Interviewer: How does a nanobody grip a surface where greasy side chains lie among charges and exposed backbone? That is the problem posed by subunit F of a V-type ATP synthase from Bacillota.

The target is MKFFVLSDKPDVYLGMRLAGMDGAVVENRTEALDKIREIVAAKEVGILLITGELMDQCEPELTAIRRDNRLPVMTRISDRSGESATKGLERYVHESLGINL

The starting nanobody is QVQLQESGGGLVQAGGSLRLSCAASGRTSNIKLMGWFRQAPGKEREFVTAIFRRSGTANYADSVKGRFTISRDNAKNTAYLQMNSLKPEDTAVYYCAGLGPPLGSRFGPEIYWGQGTQVTVSS

A model of the two together, with the target as the first chain:
């Protein structure tokens, strides 16, 4: 199972990269949607983590993409960064989904 | 293919200021984001700030908002961190980070790091 983090928040993105997760940073919804379509077409990512504000900005297009594609599973993550928040998400992914980061 | 060189660290009294620079060399045309992390002894590396090269949009950790300002000079491939109102808690090694061309990653860029510069804030 491959994870990928997508965010417009450099602190969230870089924190997840330091925890070993692959990802991309984007500046706006257009860049985000382009990256999401790329990820969906490649069919190599199982779980796509997207910070909430960016995810909201990608509607309604994102709903359509999810309707047409079973994978990746697109999961909202916090827009807030911080050592505690990053570790909490890393621990959640590891313990709940059985995946080491 | 990207090298980052920090400068400007040192010892300063609480309430003082320092300015860090990070000069990028090599294949710099693909750098999307430049920024700083810091690491105090016995602690994990933490995000400080980053700036998007193209837009100039900057993001800051809550602990430094209002005190630190990041800027960039794209002609010189350099990012600057102005650190004001320094506190003993800011003492750390500051690492410049940059996002360059992907190496083996299909969807994500490679993170390049500088060697670090020590910032020490005495009370």

Designer: It has to cover the nonpolar patches while giving buried polar groups a partner. All structures and outcomes here are predictions, untested by experiment. Numbering runs sequentially along each chain, not by an antibody scheme.

Interviewer: Binder Ser55, in CDR2, hydrogen-bonds to target Glu27. Should I order S55N?

Designer: It is predicted to bind worse, and the mutant has no reliable placement. Asparagine may be too long for that bond. The start remains the running best.

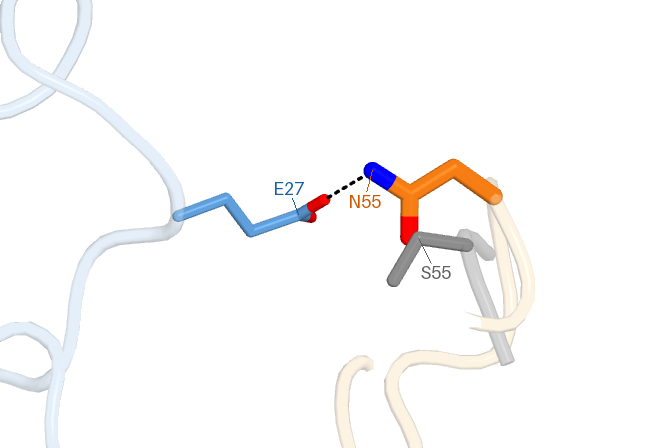
S55N beside target Glu27, with the old side chain gray, the new one orange and the target blue. The close-ups each come from a single predicted structure, whose polar contacts are dashed; the description keeps to bonds found in a majority of the models.

Interviewer: Nearby, binder Phe52 rests against target Pro10, Val25 and Glu27. Does binding rise after F52L?

Designer: No, predicted binding falls, and the pose becomes uncertain. Leucine probably cannot replace the ring's broad, flat face.

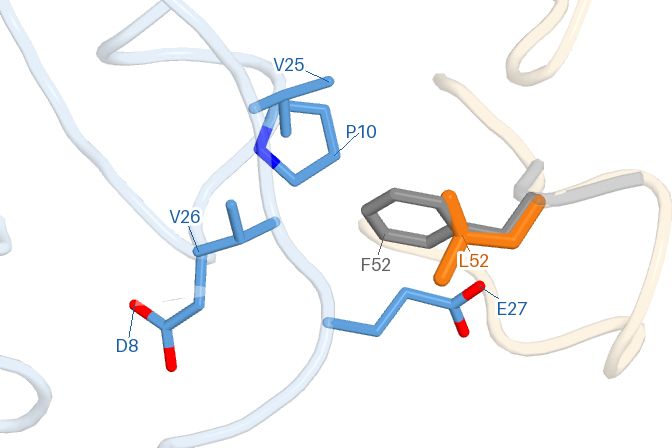
F52L, laid onto the earlier pose, near target Pro10, Val25 and Glu27.

Interviewer: In CDR1, binder Leu33 touches target Pro10 and Leu14. Does L33I weaken the interaction?

Designer: Yes, in the prediction, which settles on no clear arrangement. Branching closer to the backbone may spoil the fit.

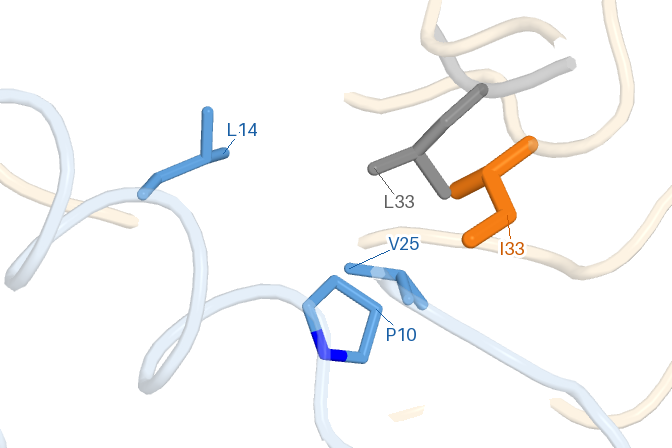
L33I near target Pro10, Leu14 and Val25.

Interviewer: Binder Ser105, in CDR3, only grazes target Asp22. Is S105Q harmful or helpful?

Designer: Roughly neutral, as modelled. Glutamine finds no lasting partner and presumably faces solvent. Serine stays.

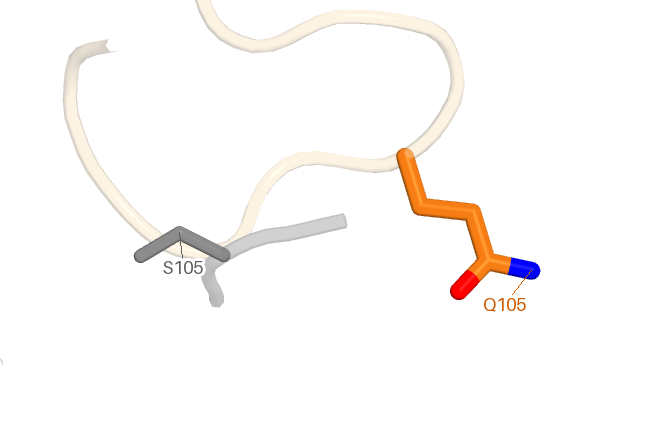
S105Q, with the old binder laid onto the new pose and no target residue close enough to draw.

Interviewer: Further back in CDR3, Leu99 leans on target Tyr13. Would L99Y be a step backward?

Designer: Yes, predicted binding worsens, with no dependable pose. There may be too little room for a ring.

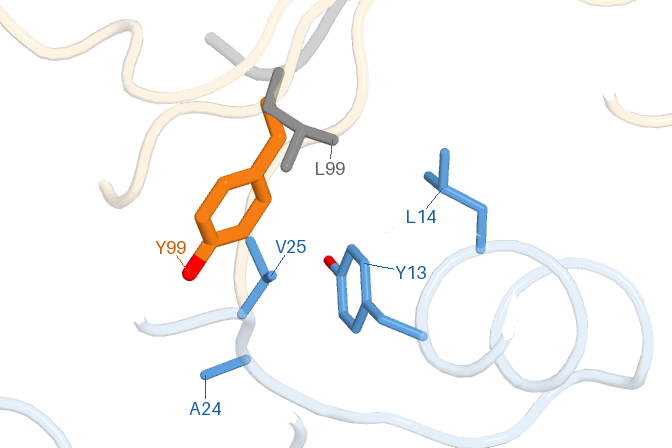
L99Y near target Tyr13, Leu14 and Val25.

Interviewer: The backbone of binder Pro109, also in CDR3, hydrogen-bonds to target Arg17. Does P109D make the association less stable?

Designer: No, it is predicted to become more stable. Asp109 bonds through its backbone to target Tyr13 and Gly23, lies against Ala24, and reaches the Val25 backbone with its side chain. Unlike proline it has a backbone NH, which probably helps it pair with this strand. Binder Arg106 gains a salt bridge to target Asp22, while binder Lys32 loses one to Glu31. This becomes the running best.

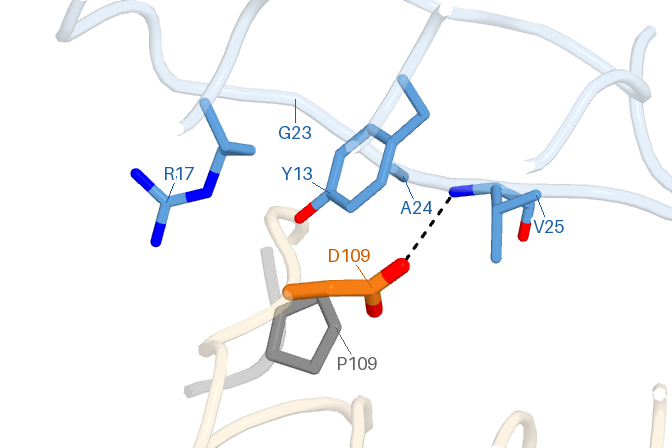
P109D among target Tyr13, Arg17, Gly23, Ala24 and Val25.

Interviewer: Binder Arg54 skims target Glu27 and Glu31, and Arg106 has that new bridge. Binder Phe107 contacts target Phe4, Ile39, Ala42, Glu44 and Val45, its backbone bonding to Lys35. Is R54I+R106G+F107L worth ordering?

Designer: Predicted binding is far better, so all three carry forward. Ile54 makes no persistent contact, and Gly106 just brushes target Glu38. Leu107 keeps the Lys35 bond and nestles among target Phe4, Glu38, Ile39 and Ala42. Leucine may fit better, or glycine may relax the loop, but no single change can take the credit.

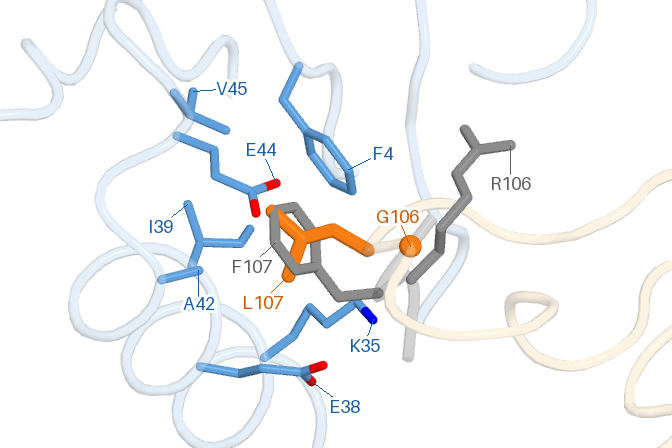
F107L and R106G near target Phe4, Lys35, Glu38, Ile39 and Ala42.

Interviewer: Binder Leu99 now touches target Tyr13 and Val25. Does binding rise after L99V?

Designer: Yes, the computed binding rises, giving a new running best. Val99 keeps only Tyr13, but binder Lys32, Arg45 and Phe47 gain contact with target Val25, Leu18 and Leu14, respectively. A smaller residue may let the surfaces close together, which would also explain tyrosine's result.

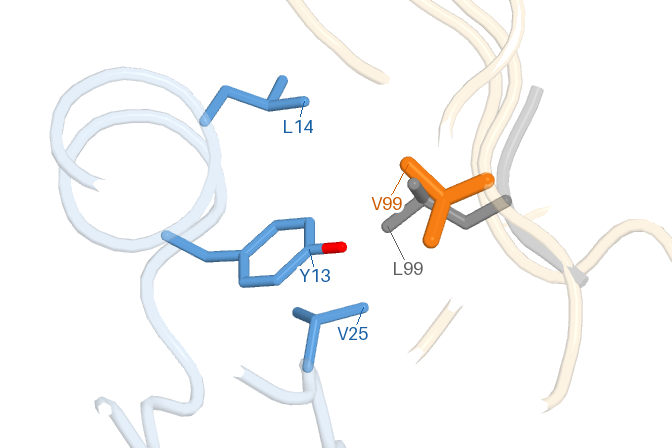
L99V near target Tyr13, Leu14 and Val25.

Interviewer: Binder Asp109 currently engages target Tyr13, Arg17 and the stretch from Gly23 to Val25. Does D109E weaken the interaction?

Designer: Yes, it is expected to. Glutamate keeps the charge and most contacts but loses the backbone bond to target Tyr13. Its extra length may nudge the loop aside.

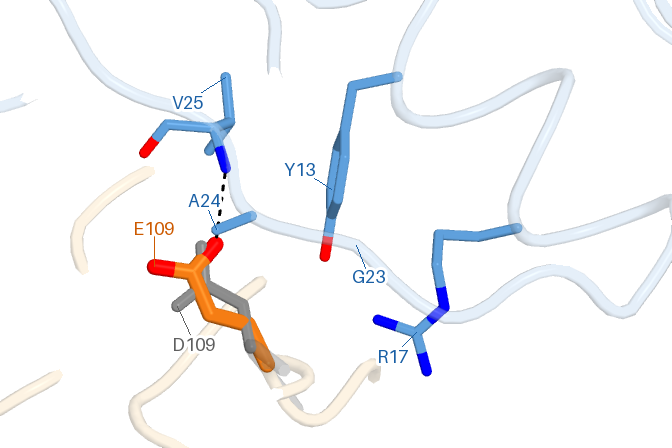
D109E among target Tyr13, Arg17, Gly23, Ala24 and Val25.

Interviewer: Binder Gly106 brushes target Glu38, Leu107 fills the pocket by Phe4 and Ile39, and Ile111 touches Leu14 and Arg17. Is G106R+L107Y+I111L harmful or helpful?

Designer: Neither, by prediction, so the running best stands. Arg106 bridges to target Asp22 again, but Tyr107 gives up Phe4 and Ile39, and Leu111 gives up Leu14. Gains and losses may cancel.

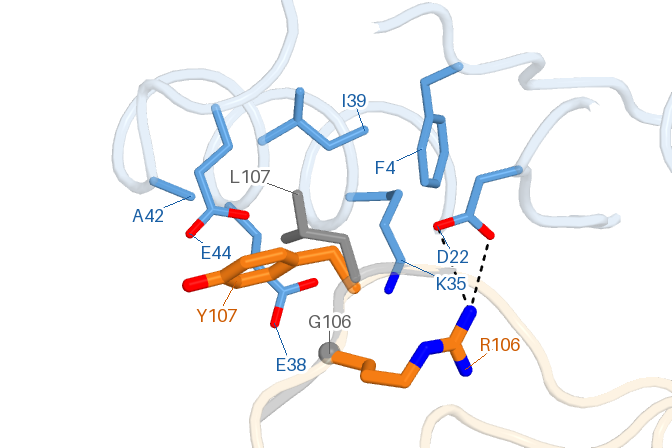
L107Y and G106R near target Phe4, Asp22, Glu38 and Ala42.

Interviewer: Binder Asn59, in CDR2, meets target Pro10, Pro102 in CDR3 grazes Lys35, and Leu107 sits in its pocket. Would N59Y+P102L+L107G be a step backward?

Designer: Yes, modelled binding worsens. Tyr59 still meets target Pro10, Leu102 has no regular partner, and Gly107 retains only the backbone bond to Lys35. Binder Arg45 also leaves target Leu18, though Phe52 gains Val26. The emptied pocket is a plausible cause, but it isn't isolated.

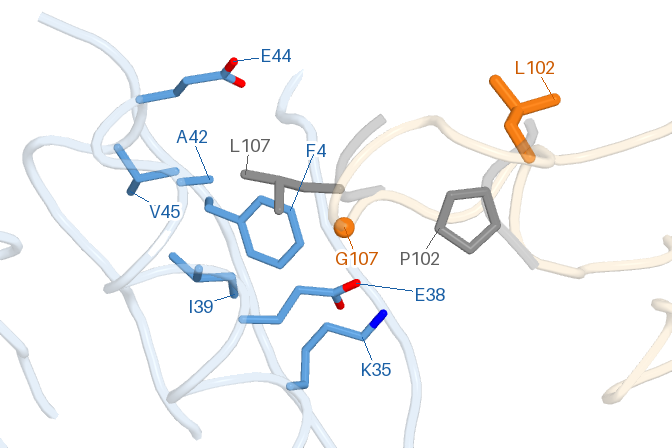
L107G and P102L near target Phe4, Lys35, Ile39 and Ala42.

Interviewer: Binder Phe52 covers target Pro10, Leu107 holds the pocket, and Asp109 pairs with the strand. Does F52N+L107H+D109W destabilize the association?

Designer: Yes, it is predicted to be far less stable, with no trustworthy pose. Two nonpolar contacts turn polar and a large ring replaces a short acid, so any of them could contribute.

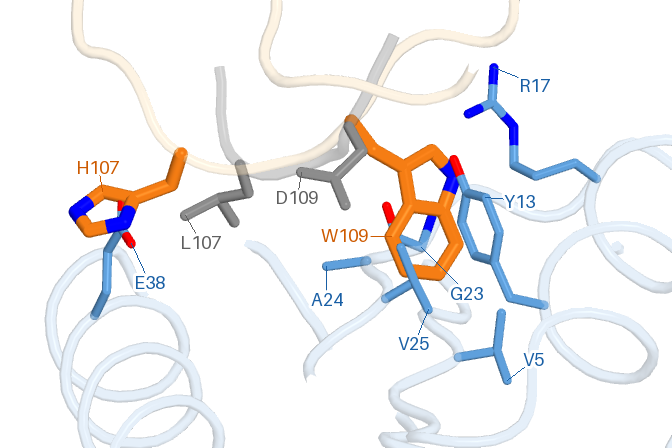
D109W and L107H, laid onto the earlier pose, near target Tyr13, Arg17, Val25 and Glu38.

Interviewer: Given Asp109's bonds to that strand and its contact with target Ala24, should I order D109S?

Designer: Expect binding to drop. Serine keeps the hydrogen bonds and leans on target Tyr13 instead of Ala24. Binder Lys32 trades its bond to the target Val25 backbone for a salt bridge with Glu31. Since glutamate also falls short, aspartate's reach and charge may matter together.

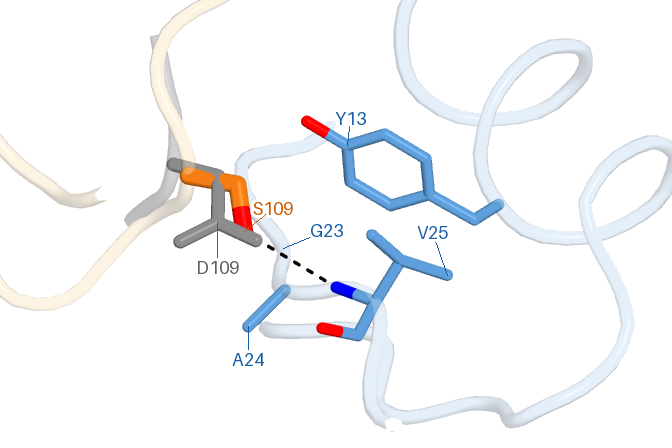
D109S beside target Tyr13, Gly23, Ala24 and Val25.

Interviewer: Binder Asn59 touches just target Pro10. Does binding rise after N59M?

Designer: No, it stays flat in the prediction. Methionine spreads across target Lys9, Pro10 and Asp11, but covering a charged rim probably earns little. Asparagine stays.

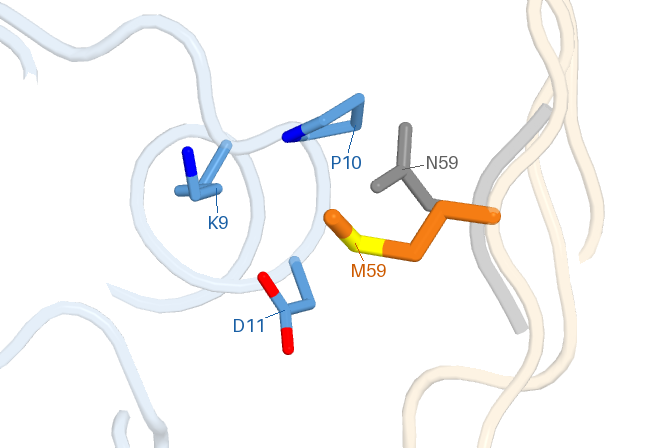
N59M against target Lys9, Pro10 and Asp11.

Interviewer: With binder Leu107 in the pocket, Asp109 on the strand and Ile111 against target Leu14 and Arg17, does L107Y+D109R+I111L weaken the interaction?

Designer: Yes, the predicted weakening is large. Tyr107 adds hydrogen bonds to target Lys2 and Glu44, but Leu111 loses Leu14. Arg109 loses the Tyr13 and Val25 bonds and brings positive charge near target Lys35, and binder Lys32 loses its Val25 bond too. The other two changes were tolerated alongside G106R, so I suspect Arg109, without proof.

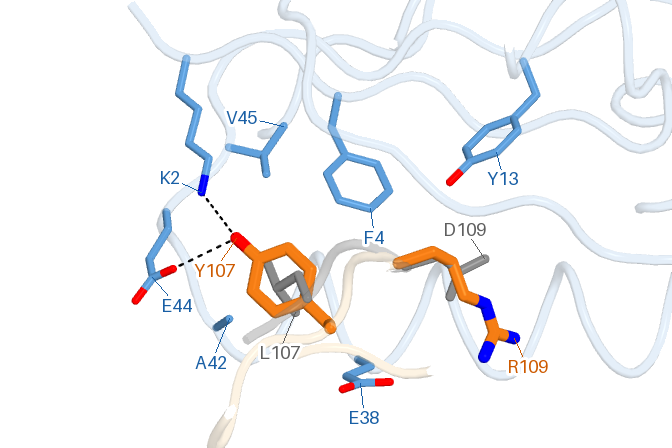
L107Y and D109R near target Lys2, Phe4, Tyr13 and Glu44.

Interviewer: Binder Gly106 has only its glancing contact with target Glu38. Is G106N harmful or helpful?

Designer: It is computed to be about neutral and isn't kept. Asparagine finds no consistent partner, and its tolerance suggests that glycine's flexibility isn't essential.

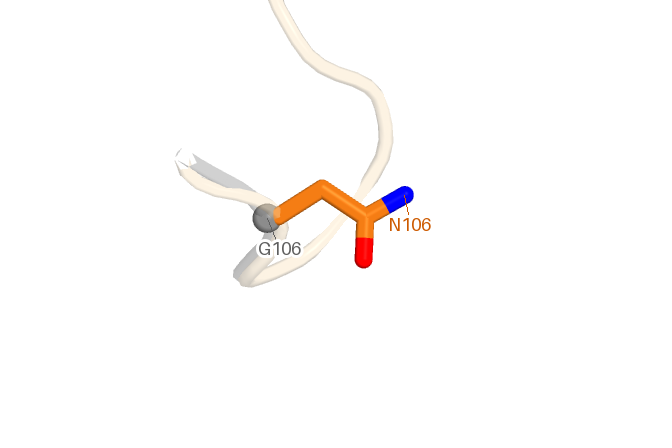
G106N, with no target residue close enough to draw.

Interviewer: Binder Gly108 lightly touches target Phe4, Asp22 and Gly23. Would G108K be a step backward?

Designer: More like standing still, as predicted. Lysine forms a salt bridge with target Asp22 but also approaches Arg17, so repulsion may offset attraction. Glycine stays.

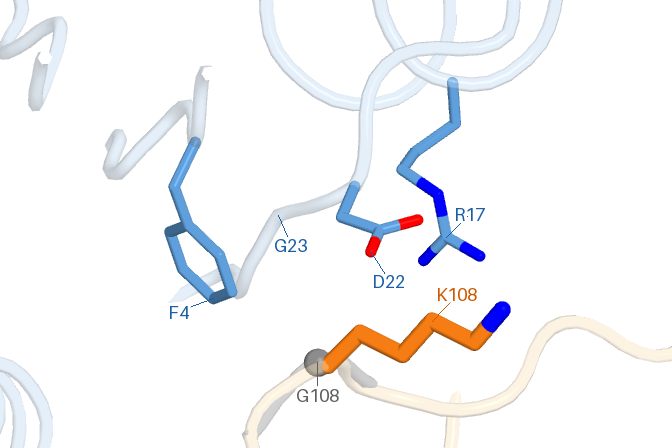
G108K near target Phe4, Arg17, Asp22 and Gly23.

Interviewer: Which design is best overall?

Designer: The one carrying R54I+L99V+R106G+F107L+P109D. It has a confidently modelled interface and is predicted to bind far better than the start.

Its sequence is QVQLQESGGGLVQAGGSLRLSCAASGRTSNIKLMGWFRQAPGKEREFVTAIFRISGTANYADSVKGRFTISRDNAKNTAYLQMNSLKPEDTAVYYCAGVGPPLGSGLGDEIYWGQGTQVTVSS

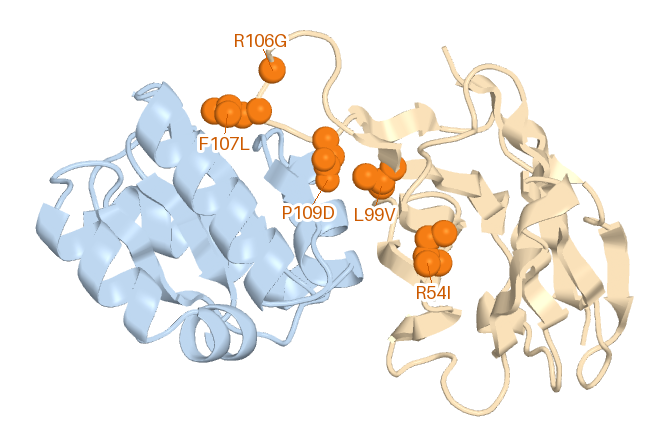
The final complex, with the target pale blue, the binder pale orange and side chains that differ from the start as orange spheres.

Interviewer: What does this target want from a binder?

Designer: The predictions favor aspartate at binder position 109, pairing with the target strand from Gly23 to Val25, and a compact valine at 99 against target Tyr13. Leucine at 107 suits the pocket by target Phe4 and Ile39, though it was never changed alone. They also favor keeping binder Leu33 and aromatic Phe52 over target Pro10, and short, polar Ser55 by Glu27. Binder Phe37, Arg45, Phe47, Ile111 and Trp113 cover the target helix around Leu14 and Leu18, though their individual importance is untested.

The predictions argue against bulk at 99, replacing Asp109, and even conservative swaps at 33, 52 and 55. Added contacts at 59 or a salt bridge from 108 bring no expected gain, and neither do larger polar residues at 105 or 106. Close fit and backbone pairing appear to matter more than extra contacts at the rim.